Engineer: The starting design is a nanobody against a bacterial Mov34/MPN/PAD-1 family protein.

Target: MTEHSTAPSVSITDSALAAIASESRRSADGLETGGILLGTESPNGISVRHAGGPGPNARRAPRRFLRDLQHAQQLAAEAWTRDGSQWIGEWHTHPSGDLAPSDLDLDSYLRHLHDPDLRLDRFVAIIVGGVSDHDPIAATWLIERHQAQAMSLRREHE

Nanobody: DVQLVESGGGVVQPGGSLRLSCVASGYTGILSSMGWYRQAPGKEREKVAHIYRYDLKLYADSAKGRFTISRDESKNTVYLQMNSLRPEDTAAYYCRAFDNERNVYYWGQGTLVTVSS

This is the structural model for those sequences.
Amino acid sequence: MTEHSTAPSVSITDSALAAIASESRRSADGLETGGILLGTESPNGISVRHAGGPGPNARRAPRRFLRDLQHAQQLAAEAWTRDGSQWIGEWHTHPSGDLAPSDLDLDSYLRHLHDPDLRLDRFVAIIVGGVSDHDPIAATWLIERHQAQAMSLRREHE
Amino acid sequence: DVQLVESGGGVVQPGGSLRLSCVASGYTGILSSMGWYRQAPGKEREKVAHIYRYDLKLYADSAKGRFTISRDESKNTVYLQMNSLRPEDTAAYYCRAFDNERNVYYWGQGTLVTVSS
Repeated sequence: MTEHSTAPSVSITDSALAAIASESRRSADGLETGGILLGTESPNGISVRHAGGPGPNARRAPRRFLRDLQHAQQLAAEAWTRDGSQWIGEWHTHPSGDLAPSDLDLDSYLRHLHDPDLRLDRFVAIIVGGVSDHDPIAATWLIERHQAQAMSLRREHE
Repeated sequence: DVQLVESGGGVVQPGGSLRLSCVASGYTGILSSMGWYRQAPGKEREKVAHIYRYDLKLYADSAKGRFTISRDESKNTVYLQMNSLRPEDTAAYYCRAFDNERNVYYWGQGTLVTVSS
């Protein structure tokens, strides 16, 4: 049955998960929020080490989120300096509770993956539909140029 | 106005094949995604297969290995080749397209597929 190679795993630090949960509570106002995901990629898997917030100039709407690009660039530079983390994806909330990327989301991810200046082979998306106690209710998606799939998200206990 | 018109439905025996087509008219660009949903009587509408920008194709588990989606961008037309059809594939099949410029979806009126012995 399972003689195939194992698909890459996606994991997340406790601190990144907490940051997502904390910012996600703002979607109680019915508007999406989110940020970039920063981490490392290896043959064995993808580690989400940091999650950014929206930034002061983000545009939040019920079914659209446009992050503050300058803020995101600044966070990416800081993460690289701190621990070598790179931009590996994004996260955002769906106030409706839907855990799948919209067609608008997928269109954006595909444009990133096909941008030669970004040099991305994979793009991680974490879609948050709510928060229960201290954890986000979320689904994790791995987007590649020719496939997209839901992934389990494993916690990296620090 | 953008209109989606499906064709290719019909009655077929189990194991048979059908090819659905959907033409988008009234749109002057390339729609960022096009694909197919289906709805069997008494069931919720479900995704079947969709094709996105840069030729990314996503299939429902029930369609993988049996159905193939393709697009002719010059005609804003999407096709669904359905092989090895089963009675549980019986449904109304609806074309859907996404217009990322207006952030809106367009739906066709549906074409009926019946798989019966």

How does it sit?

Analyst: Mostly against a helical stretch of the target. All structures and binding effects here are predictions from modelled interfaces, not measurements, and numbering is sequential along each chain.

Binder Ser33 in CDR1, with Arg96, Phe98 and Tyr105 in CDR3, surrounds target Asp103. Binder Arg53 and Asn100 engage target Asp107. In CDR2, Tyr52, Tyr54 and Leu56 cover target Leu106, Leu110 and His114, with Leu56 also reaching target His146 and Gln147. This design is the first template, the running best against which a step is compared.

Engineer: What does p.Ser32Pro + p.Tyr54Gly + p.Phe98Ser do?

Analyst: It gives a large predicted loss. Binder Ser32 grazes target Asp107, Tyr54 lies against target Leu110 and His114, and Phe98 against target Asp103 and Leu104. The variant has no reliable binding pose. Removing two aromatic rings probably costs packing, and proline may strain CDR1, but their effects cannot be separated.

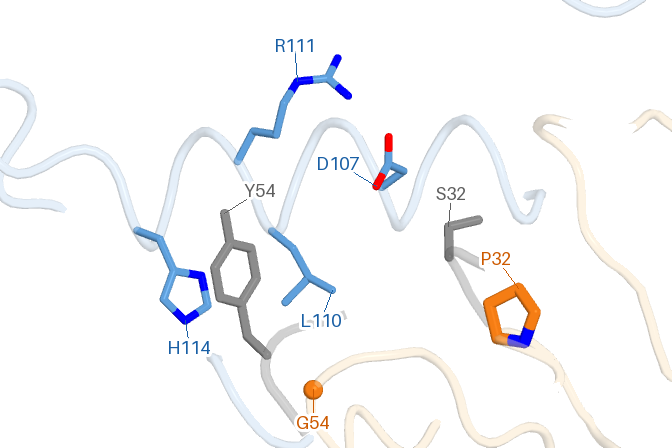
p.Tyr54Gly and p.Ser32Pro beside target Asp107, Leu110, Arg111 and His114, with old side chains gray, new ones orange and target residues blue. Dashes in these pictures mark polar contacts in a single prediction; the discussion ignores those that don't recur across predictions.

Engineer: And p.Tyr54His alone?

Analyst: That is predicted to destabilize the complex. Histidine keeps the contact with target His114 and makes a backbone hydrogen bond to target His146, but loses target Leu110. Binder Leu56 picks up target Ala148. The smaller, more polar ring seems a poorer cover for the leucine, so Tyr54 stays.

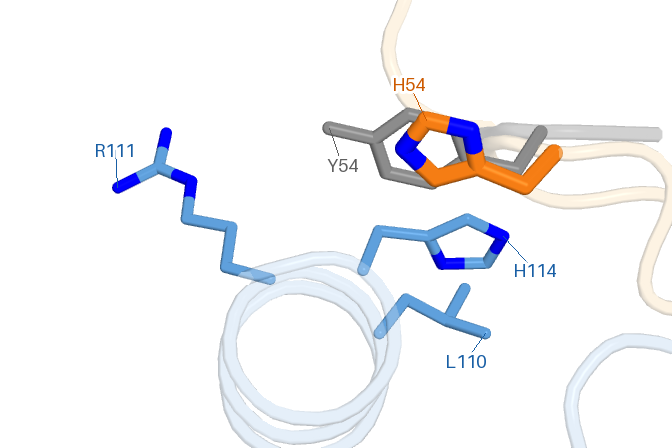
p.Tyr54His near target Leu110, Arg111 and His114.

Engineer: What about p.Asn103Glu, in the binder's CDR3?

Analyst: The prediction is essentially unchanged. Asparagine only brushes target Leu104, while glutamate rests against it and forms a salt bridge with target Arg64. An exposed ion pair may only just repay the cost of shedding water. The mutation is not kept.

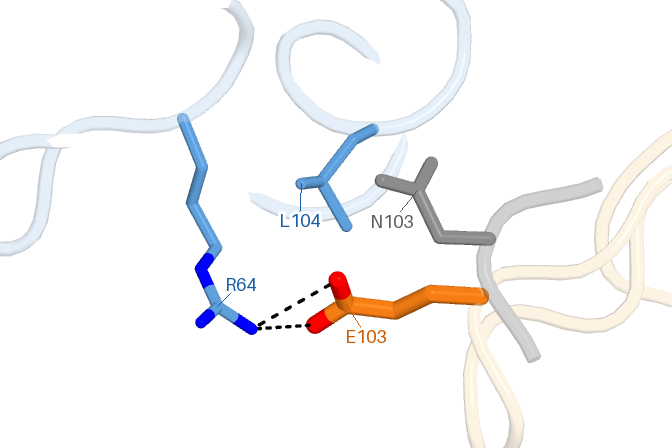
p.Asn103Glu with target Arg64 and Leu104.

Engineer: How does p.Asn100Phe fare?

Analyst: About level with the template. This CDR3 residue trades its hydrogen bond to target Asp107 for packing against target Leu104, Asp107 and Arg111. The two plausibly cancel, and asparagine remains.

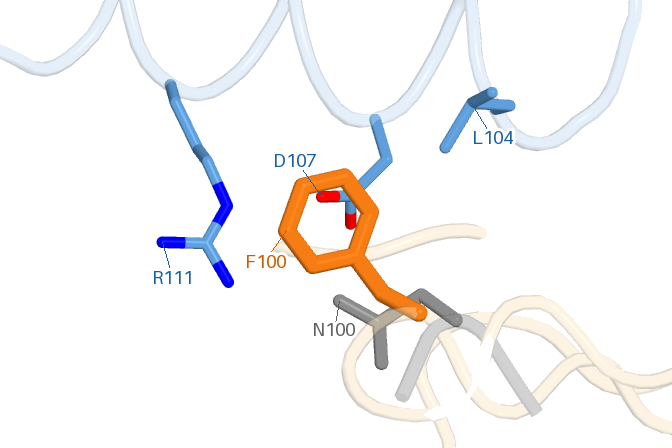
p.Asn100Phe among target Leu104, Asp107 and Arg111.

Engineer: And p.Leu56Phe, in CDR2?

Analyst: A predicted gain. Leucine touches target Leu110, His146 and Gln147. Phenylalanine keeps these and adds target Arg145 and Ala148. Its broad ring appears to fill more of the space between the target's helix and the neighbouring loop and strand. This becomes the template.

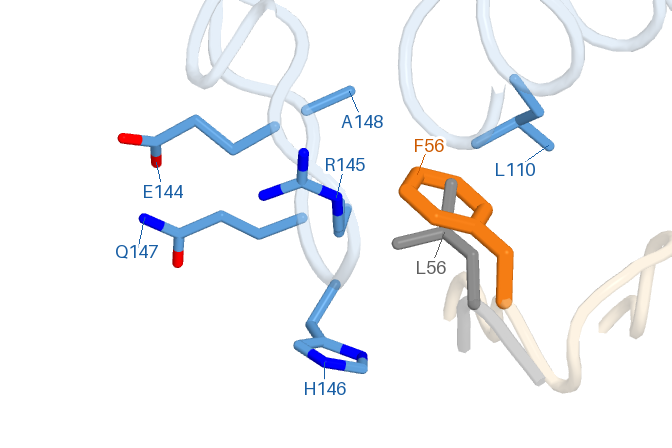
p.Leu56Phe with target Leu110 and the stretch from Glu144 to Ala148.

Engineer: What happens with p.Phe56Asp?

Analyst: The predicted loss is large. Where the ring spans target Leu110 and Arg145 through Ala148, aspartate leaves no dependable pose. A short, charged side chain probably suits this spot badly, offering little nonpolar surface and being costly to bury. Phe56 stays.

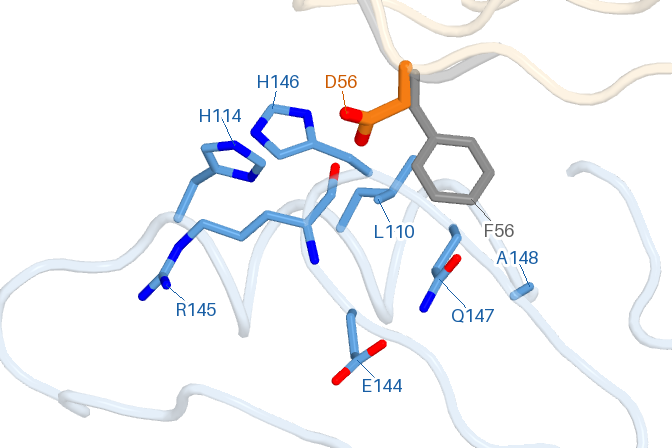
p.Phe56Asp laid onto the template's pose, near target Leu110, His114 and Glu144 through Ala148.

Engineer: What does p.Asn100Ser bring?

Analyst: It is predicted to stabilize the complex. Serine keeps the hydrogen bond to target Asp107 and also nestles against it. Nearby, target Asp103 gains a hydrogen bond from binder Tyr105 and loses the one from binder Ser33. The shorter donor may let CDR3 settle more snugly. Ser100 joins Phe56 in the template.

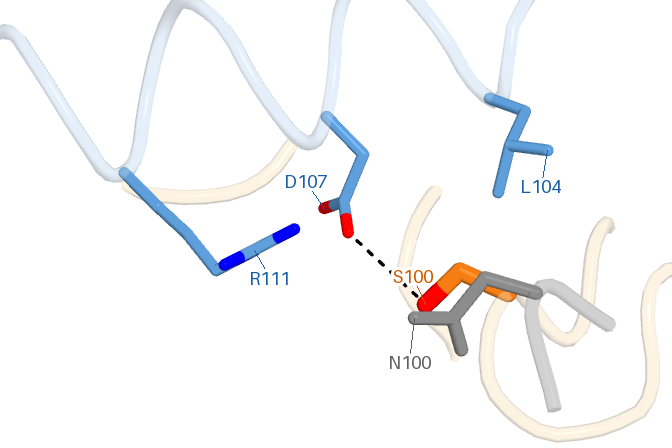
p.Asn100Ser beside target Leu104, Asp107 and Arg111.

Engineer: And next door, p.Glu101Asp?

Analyst: No appreciable change is predicted. Binder Glu101 has no persistent target contact here, and aspartate only skims target Arg64 and Arg111. Neither acid seems to contribute much in this setting, and glutamate remains.

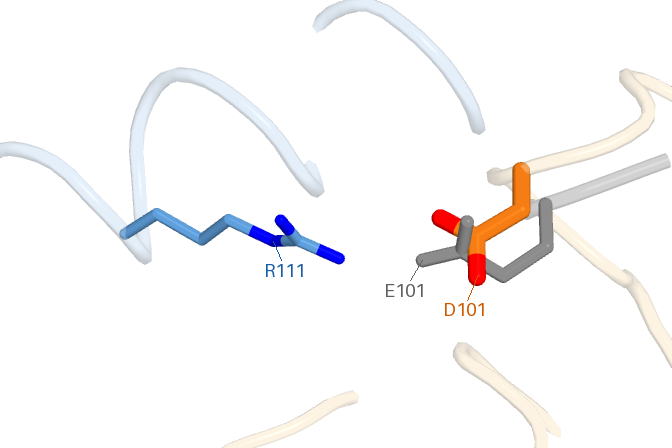
p.Glu101Asp near target Arg111.

Engineer: How about p.Tyr52Ile?

Analyst: That is predicted to destabilize the complex strongly. In the current template, this CDR2 tyrosine hydrogen-bonds to target Asp103 and lies against it, as well as against target Leu106 and Leu110. Isoleucine retains only the leucines.

Binder Tyr105 also loses its hydrogen bond to target Asp103, and Ser100 its packing against target Asp107. A restored bond from binder Ser33 to target Asp103 and a salt bridge from binder Glu101 to target Arg111 do not compensate. Tyrosine stays, probably favored because it offers both a ring for the leucines and a hydroxyl for the acid.

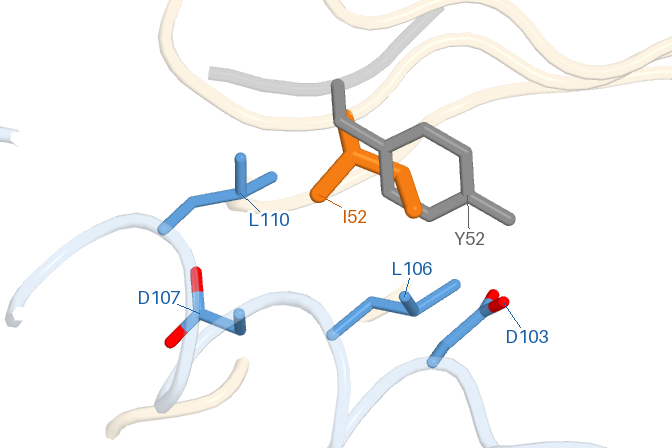
p.Tyr52Ile with target Asp103, Leu106, Asp107 and Leu110.

Engineer: In CDR1, what does p.Ser32Gly do?

Analyst: The prediction hardly moves. Serine and glycine both just graze target Asp107, suggesting that the hydroxyl adds little. The template is unchanged.

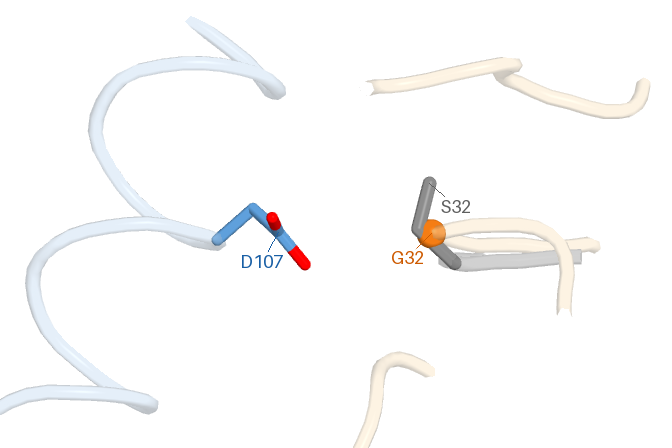
p.Ser32Gly next to target Asp107.

Engineer: And p.Ser32Tyr?

Analyst: This one is a predicted loss. Despite its size, tyrosine makes the same faint contact with target Asp107, while binder Arg53 now leans against target Arg111. The contacts do not clearly explain the result, though the bulky ring may crowd its neighbours. It is not kept.

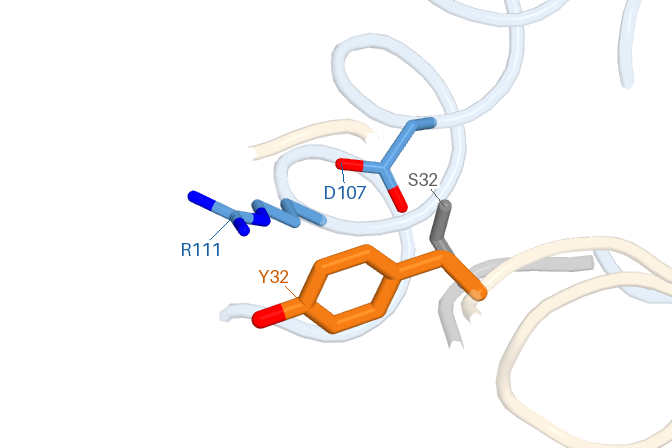
p.Ser32Tyr near target Asp107 and Arg111.

Engineer: What about p.Ser100Glu?

Analyst: The mutation is predicted to destabilize the complex. Glutamate forms a salt bridge with target Arg111, but gives up serine's hydrogen bond to target Asp107 and puts a negative charge beside that acid. Binder Tyr105 loses its hydrogen bond to target Asp103 too. Repulsion and lost bonds likely outweigh the new ion pair, and Ser100 stays.

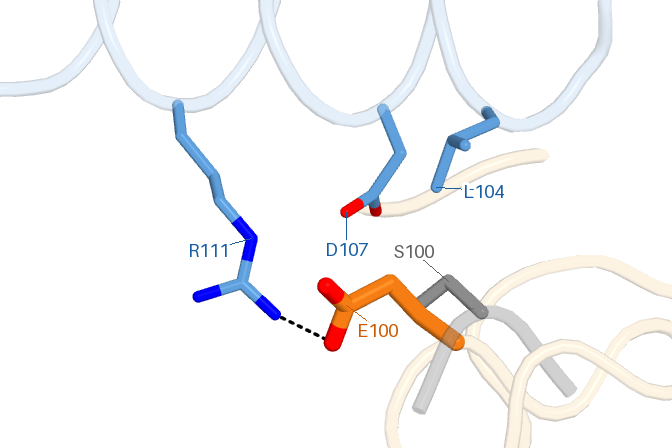
p.Ser100Glu among target Leu104, Asp107 and Arg111.

Engineer: How does p.Ser32Ala + p.Asp55Gly + p.Leu58Lys compare?

Analyst: Together they give a predicted gain. Binder Ala32 sits against target Asp107, which serine only grazed. Binder position 55 has no lasting target contact as either residue. Binder Leu58 brushes target Leu106 and Ala148, and lysine brushes only the leucine.

Elsewhere, binder Phe56 extends to target Leu106, binder Arg53 rests against target Arg111, and binder Glu101 forms a salt bridge with that same arginine. Binder Ser100 loses its packing against target Asp107 but keeps the hydrogen bond. The loops may be seating differently, though no single mutation can take the credit. All three enter the template.

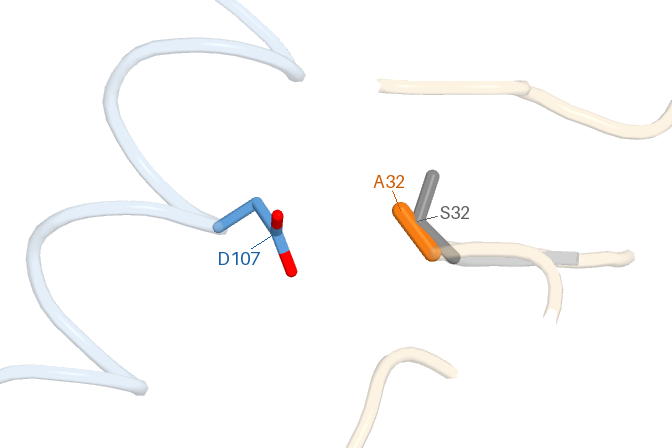
p.Ser32Ala beside target Asp107.

Engineer: What follows from p.Ala32Leu + p.Ser100Asn + p.Tyr105Phe?

Analyst: A large predicted loss. In the template, binder Ala32 and Ser100 meet target Asp107, and Tyr105 hydrogen-bonds to target Asp103. The variant cannot be placed with confidence. Leucine adds bulk, phenylalanine lacks the hydroxyl, and asparagine reverses an earlier predicted gain. Each could contribute, and none is kept.

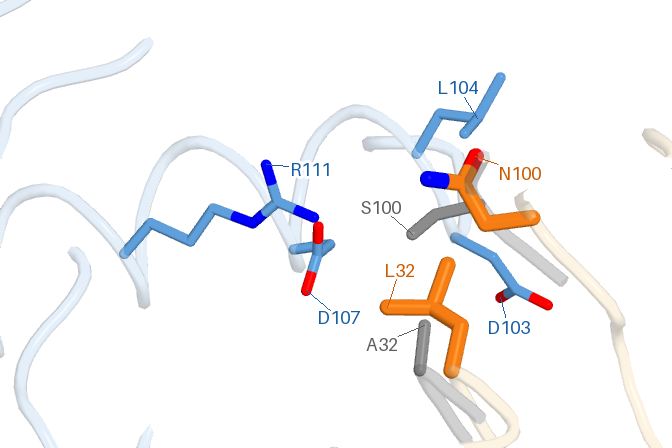
p.Ser100Asn and p.Ala32Leu with target Asp103, Leu104, Asp107 and Arg111.

Engineer: And p.Tyr54Leu + p.Ser100Lys + p.Tyr105Lys?

Analyst: The combination is predicted to destabilize the complex severely. It replaces the ring covering target Leu110, Arg111 and His114, along with hydroxyls bonded to target Asp107 and Asp103, and no trustworthy pose emerges. Lysines might seem good partners for those acids, but they are long and flexible, and the one at binder position 100 could also repel target Arg111. The individual effects remain unresolved, and the template stands.

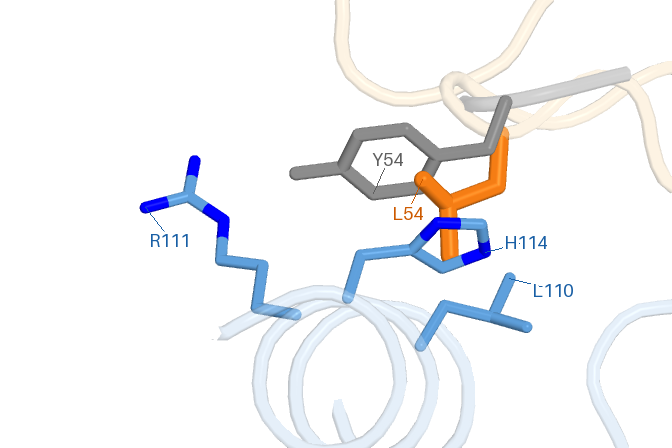
p.Tyr54Leu laid onto the template's pose, near target Leu110, Arg111 and His114.

Engineer: Which design comes out best overall?

Analyst: The one carrying p.Ser32Ala + p.Asp55Gly + p.Leu56Phe + p.Leu58Lys + p.Asn100Ser. It shows a large predicted gain over the start, with a confidently modelled interface.

Final sequence: DVQLVESGGGVVQPGGSLRLSCVASGYTGILASMGWYRQAPGKEREKVAHIYRYGFKKYADSAKGRFTISRDESKNTVYLQMNSLRPEDTAAYYCRAFDSERNVYYWGQGTLVTVSS

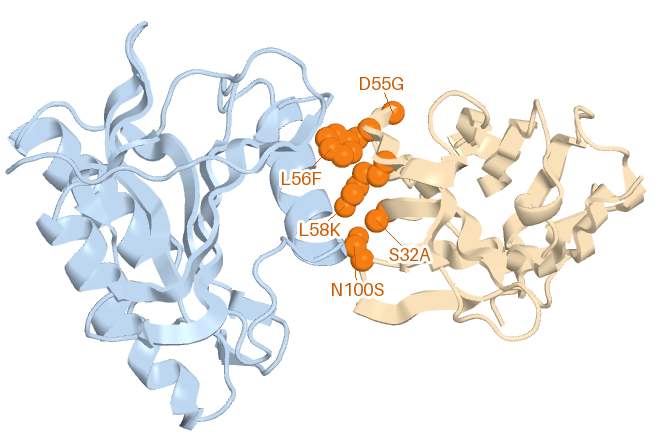
The whole final complex, with the target pale blue, the binder pale orange and side chains that differ from the start as orange spheres.

Engineer: So what does this target want from a binder?

Analyst: The predictions favor well-placed partners for its two helical acids, with aromatic cover for the leucines alongside. Target Asp103 takes a salt bridge from binder Arg96 and hydrogen bonds from Tyr52 and Tyr105, with Phe98 lying over it and target Leu104. Target Asp107 takes a salt bridge from binder Arg53 and a hydrogen bond from a short donor, Ser100, with a small residue at binder position 32 beside it.

Across target Leu106, Leu110, His114 and Arg145 through Ala148, the favored binder residues are Tyr52, Tyr54 and Phe56. Single mutations support each of these, whereas Arg53, Arg96, Phe98 and Tyr105 are never varied alone.

The predictions argue against replacing those CDR2 rings with smaller side chains, against acids at binder positions 56 and 100, and against a bulky ring at binder position 32. An added salt bridge to target Arg64 or Arg111 does not by itself ensure a predicted gain, especially when it costs hydrogen bonds to target Asp103 or Asp107.